# Minibinder design against a bacterial DUF309 domain-containing protein

## Sequences and site

Target, the DUF309 protein: MTKNKTEEDYLLDGIDLFNSRKFYAAHDSWEYLWTEYPLKDSLFIQGLIQLSVAYFHITNLNLTGSKNLFNKSLPKLKKFPSSHRNINVEEIIILAEKSLNKVIDIDKVNQFDWSLVPQIKLKK

Starting binder, 67 residues: MTEEEREELEKIKKVAEKILFDLSLAKDGGKILTEEDLEIIEAAMKILKWLKEQGIDSDEIRKEIFQ

The target site is mostly helical. It combines hydrophobic W34, I49 and L69 with polar S42, Q46, Q50 and N68, acidic E31, and basic K72 and K76. All structures and outcomes here are model predictions, with no experimental test behind them. Each trial modifies the template, meaning the best design so far.

## Helices 1 and 2

Trial 1 makes L25T in binder helix 1, and the variant is predicted to bind far worse. The leucine only grazes target H27, E31, I49, Q50 and L69, yet with threonine the model finds no reliable binding arrangement. A smaller, more polar side chain probably suits this partly hydrophobic patch poorly.

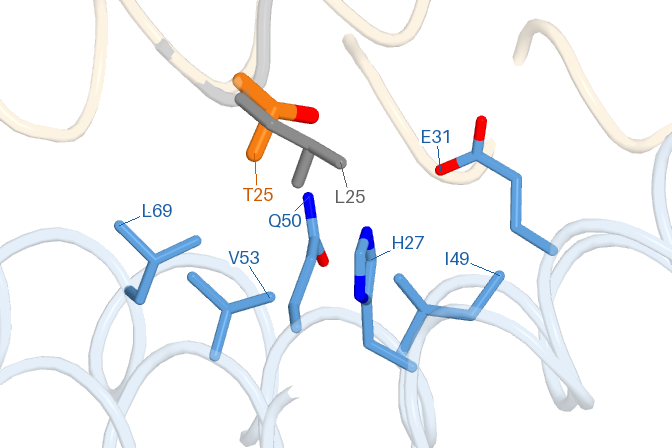
L25T overlaid on the template's pose near target H27, E31, I49, Q50, V53 and L69, with the old side chain gray, the new one orange and target residues blue. These views use one predicted model apiece and draw its polar contacts as dashes; the text follows the consensus of the predictions, so the two can differ.

Trial 2 combines V15A in helix 1 with K46E in helix 2, giving a better predicted binder that becomes the template. Neither position holds a steady target contact before or after. Elsewhere, binder K14 gains a hydrogen bond to the target's W34 backbone and packs on T35 instead of E36, while binder F21 trades target E31 for Q50. The effect seems indirect, and neither change can be credited alone.

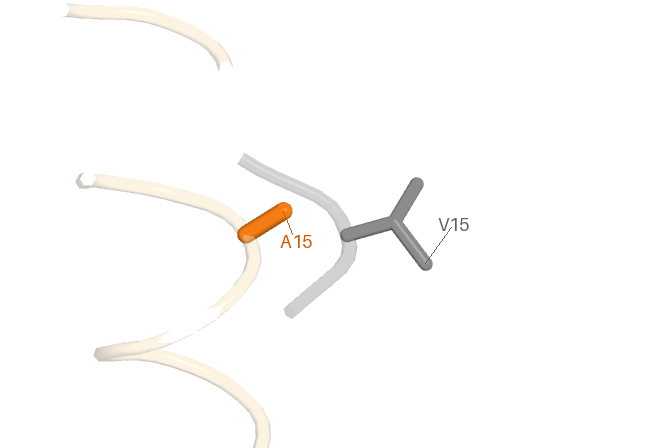
V15A, with no target residue close enough to draw.

Trial 3 pairs D22R and D28A in helix 1, and the result is expected to be a much weaker binder. Binder D22 sits near the like charge of target E31. Binder D28 forms a salt bridge with target K72, packs against N68, L69 and K72, and hydrogen-bonds to N68 through its backbone. The variant has no dependable pose. Losing the salt bridge is a plausible cause, but the arginine may contribute.

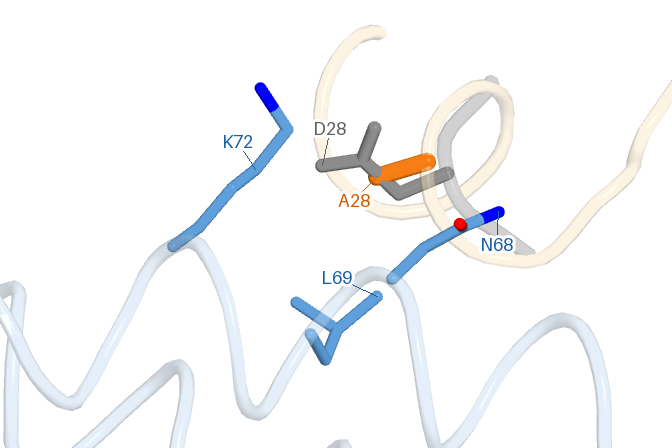
D28A with target N68, L69 and K72.

In trial 4, E17F in helix 1 is predicted to be very harmful. Both side chains pack against target W34, so the aromatic ring brings no new partner. Binder K14 loses its contacts with target W34 and T35, and binder D59 loses a hydrogen bond to target Q46. The ring may nudge the binder out of position.

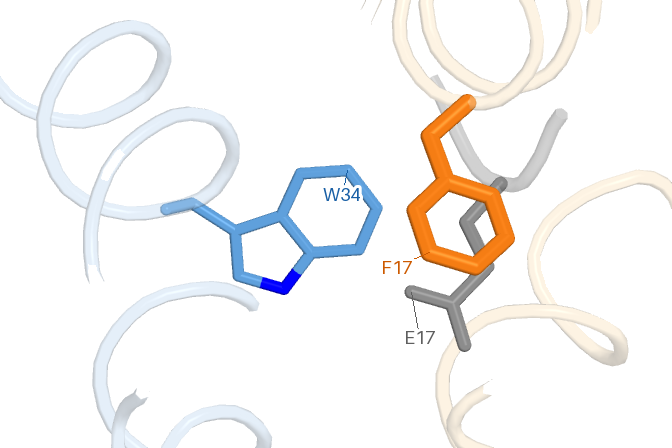
E17F beside target W34.

Trial 5 makes K14R and E17K, yielding a poorer predicted binder. The arginine keeps the packing on target T35 and adds packing and a salt bridge with E36. The hydrogen bond to the target's W34 backbone passes from position 14 to the new K17, which still packs on W34. Farther off, binder F21 loses target Q50 and binder D59 loses S42. These losses may outweigh the gains, though the two changes cannot be separated.

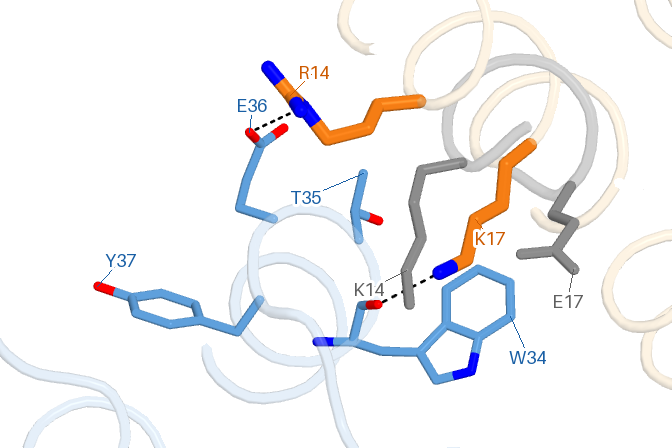
K14R and E17K with target W34, T35, E36 and Y37.

## Helix 3 and the preceding loop

With I65Q in helix 3, trial 6 is predicted to bind worse. Although I65 packs on target W34 and Q46 in the starting design, in this template it only brushes K72, as does the glutamine. Binder I61 loses its packing on target W34, and binder E64 its hydrogen bond to Q50. The isoleucine may help hold these neighbors in place.

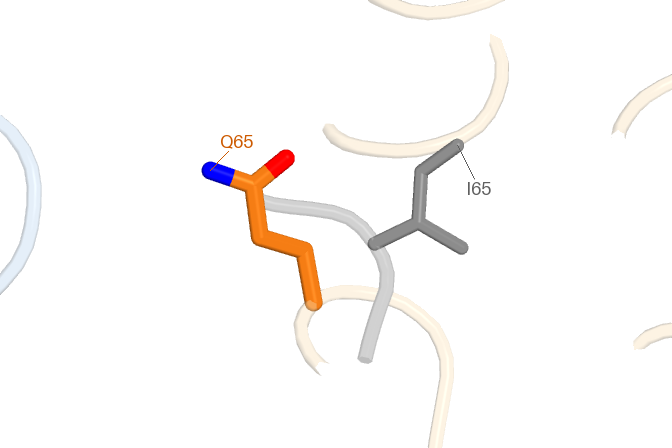
I65Q, with no target residue within drawing range.

Trial 7 introduces E64L in helix 3, a much poorer predicted binder. The glutamate hydrogen-bonds to target Q50, forms a salt bridge with K76, and makes a backbone hydrogen bond to K72. Leucine has no charge or polar tip and makes only glancing contact with the lysines. Binder D59 also loses its hydrogen bonds to target S42 and Q46.

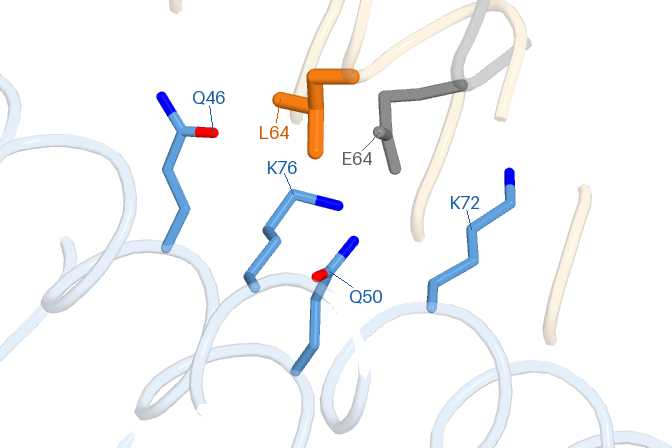
E64L with target Q46, Q50, K72 and K76.

Trial 8 places D59T in the loop before helix 3, and this is predicted to be harmful. The aspartate hydrogen-bonds to target S42 and Q46, whereas threonine scarcely reaches them. Its hydroxyl is apparently a poor substitute for a carboxylate that can accept bonds from both.

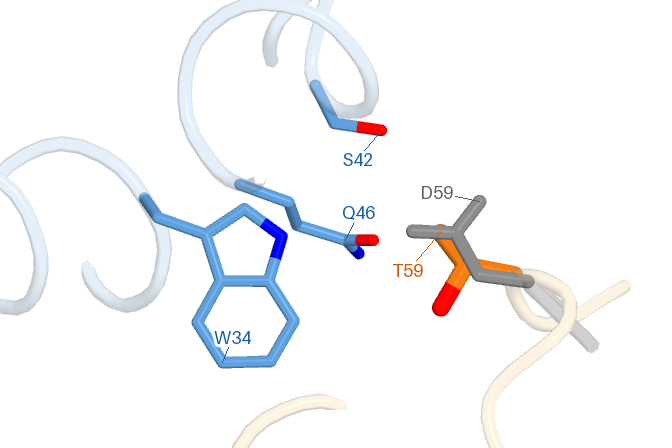
D59T near target W34, S42 and Q46.

The E64K variant of trial 9 is expected to be a far weaker binder. The glutamate's links to target Q50, K72 and K76 vanish, and lysine finds no steady partner. Binder K14 also shifts from the target's W34 backbone to E36. Repulsion from the target lysines probably compounds the loss of the salt bridge.

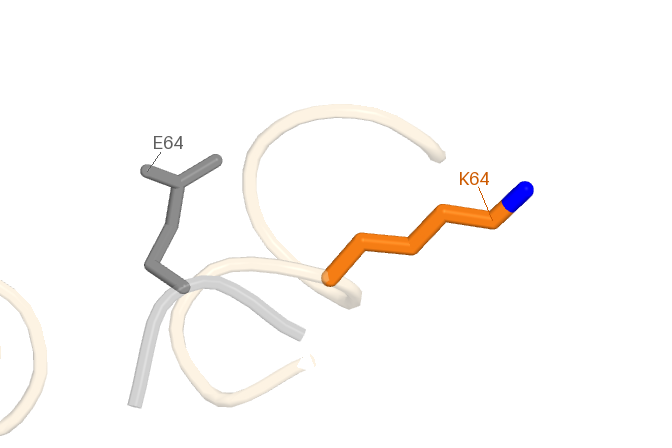
E64K, with the old binder overlaid on the new pose and no target residue near enough to draw.

## Helix 1 and positions around the interface

Trial 10 makes L25H, which is predicted to bind much worse. The leucine's light contacts with the target patch around I49, V53 and L69 give way to a complex the model cannot place reliably. Histidine and threonine differ in size but are both more polar than leucine, suggesting that this position needs hydrophobic character.

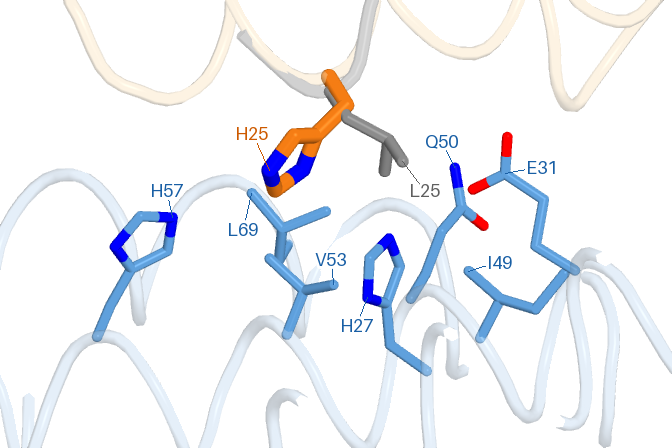
L25H overlaid on the template's pose near target H27, E31, I49, Q50, V53, H57 and L69.

In trial 11, E39K in helix 2 is predicted to be helpful, and it joins V15A and K46E in the template. Neither glutamate nor lysine touches the target steadily, so the contacts do not explain the gain.

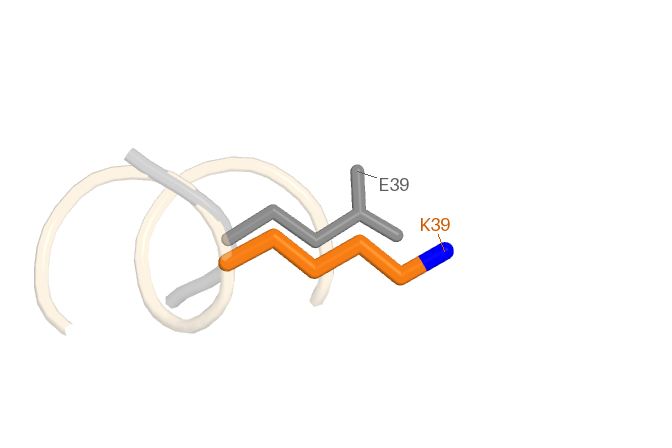
E39K, with no target residue close enough to show.

Trial 12, E64P, gives a poorer predicted binder. Proline keeps none of the contacts with target Q50, K72 and K76, and binder D59 loses its bonds to S42 and Q46. The missing carboxylate is a likely cause, and proline may also distort the helix.

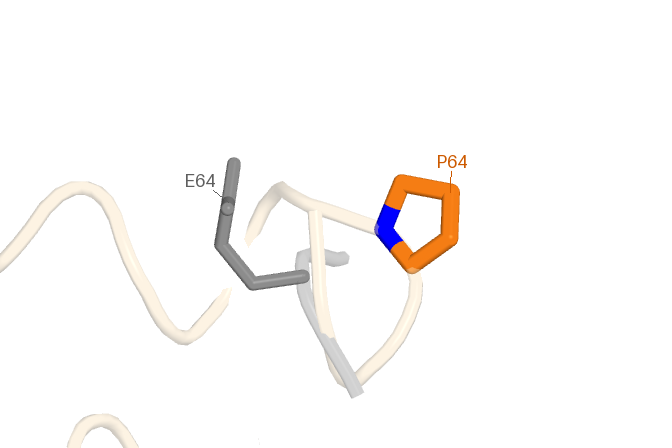
E64P, with the old binder placed on the new pose and no target residue in drawing range.

Trial 13 combines K18E and D22S in helix 1 and is predicted to be very harmful. Binder K18 forms a salt bridge with target E31 and packs on T35, while binder D22 lies near the same glutamate. No credible pose emerges for the variant. Serine removes a like charge, but E18 turns an attraction into a likely repulsion. That reversal is the natural suspect, though it is not tested alone.

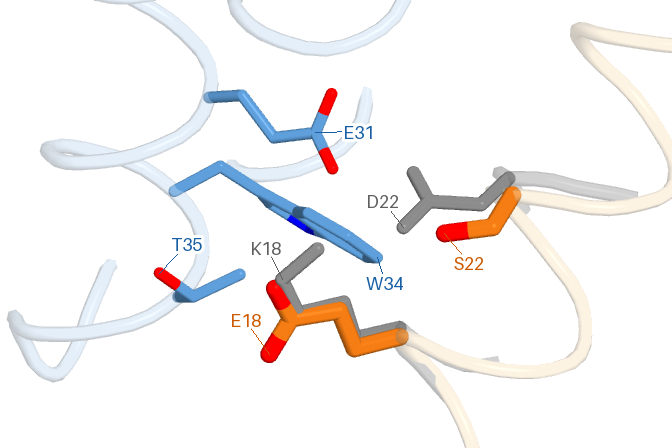
K18E and D22S overlaid on the template's pose with target E31, W34 and T35.

## Helix 3 and the W34 face

Trial 14 shortens a side chain with E64D, and the design is expected to be a weaker binder. Aspartate keeps the charge but none of the steady contacts with target Q50, K72 and K76. Binder K14 moves toward target E36, and binder D59 loses Q46. Reach therefore seems to matter as well as charge.

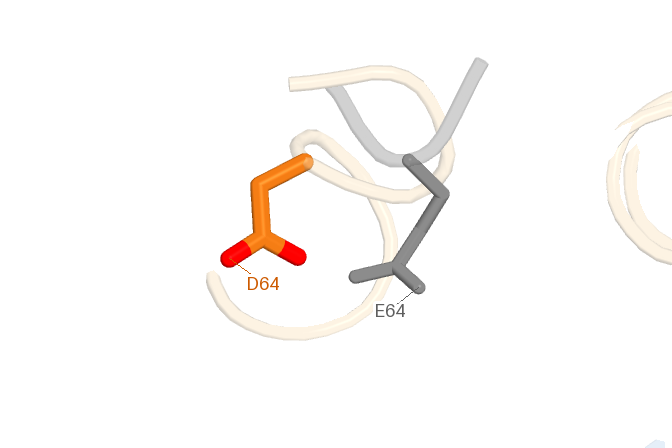
E64D, with the old binder overlaid on the new pose and no target residue close enough to draw.

Trial 15 makes R62E in helix 3, which is predicted to bind better and is carried forward. In the starting design R62 contacts target W34 and Y37, but in this template it has no steady partner, and neither does the glutamate. Binder E64 gains packing on target K72. A small adjustment of helix 3, or added negative charge near the target lysines, could be responsible.

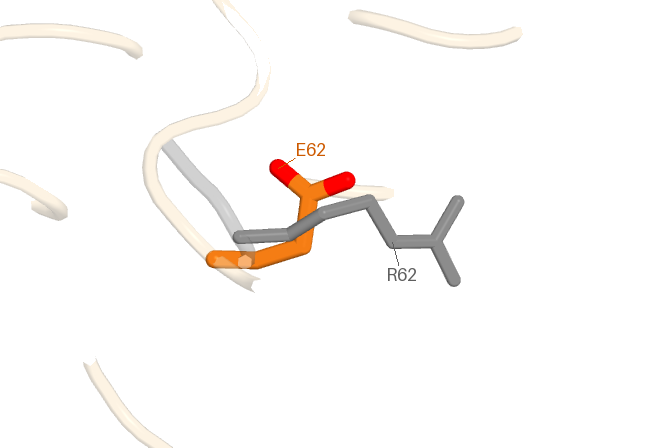
R62E, with no target residue near enough to show.

Trial 16 pairs E17F with F21W in helix 1, producing a far poorer predicted binder. The tryptophan keeps the phenylalanine's packing on target W34, Q46, I49 and Q50, and adds packing and a hydrogen bond with E31. However, F17 hardly touches target W34, binder D28 loses its packing on N68, and binder D59 loses S42 and Q46. E17F alone is already predicted to be very harmful, so the tryptophan's own effect remains unclear.

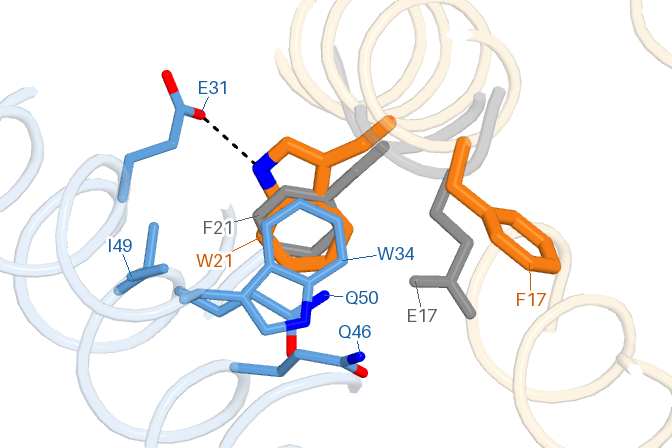
F21W and E17F with target E31, W34, Q46, I49 and Q50.

In trial 17, E64A is predicted to be harmful. Alanine loses the hydrogen bonds, packing and salt bridge that link the glutamate to target Q50, K72 and K76. Like the other substitutions here, it points to a need for a long acidic side chain.

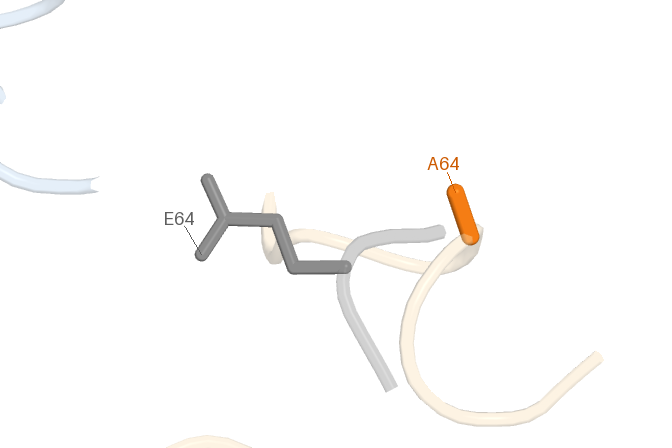
E64A, with the old binder placed on the new pose and no target residue close enough to draw.

## What the target wants

The best design comes from trial 15 and carries V15A, E39K, K46E and R62E. It has a confidently modelled interface and is expected to be a much stronger binder than the starting design.

Final binder: MTEEEREELEKIKKAAEKILFDLSLAKDGGKILTEEDLKIIEAAMEILKWLKEQGIDSDEIEKEIFQ

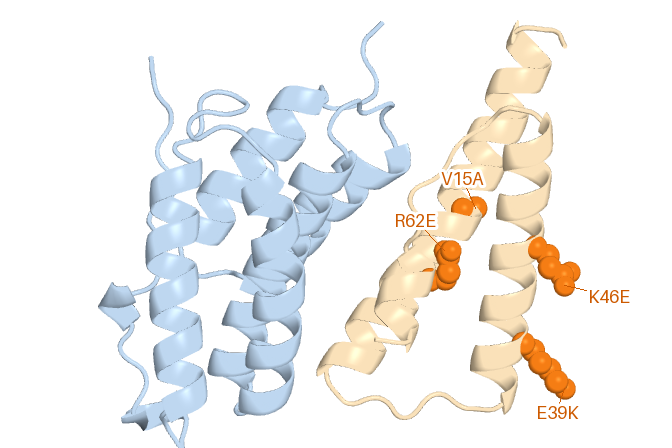
The final complex, with the target pale blue, the binder pale orange and side chains that differ from the start as orange spheres.

The predictions favor a hydrophobic center on binder helix 1, with F21 against target W34, Q46, I49 and Q50, and leucine at 25. Nearby, binder E17 and I61 pack on target W34, binder K14 lies against T35, and isoleucine is preferred to glutamine at 65.

Around this center, the predictions favor matched polar partners: binder E64 for target Q50, K72 and K76, and binder D59 for S42 and Q46. They also support keeping binder K18 opposite target E31 and binder D28 opposite K72, although those positions are changed only in pairs.

Changes to avoid are polar residues at 25, phenylalanine at 17, threonine at 59, and shorter, neutral or basic residues at 64. Extra contacts alone do not ensure better predicted binding. All the retained changes lie at positions without steady target contact when they are made, so the predictions favor preserving the contact residues and tuning those around them.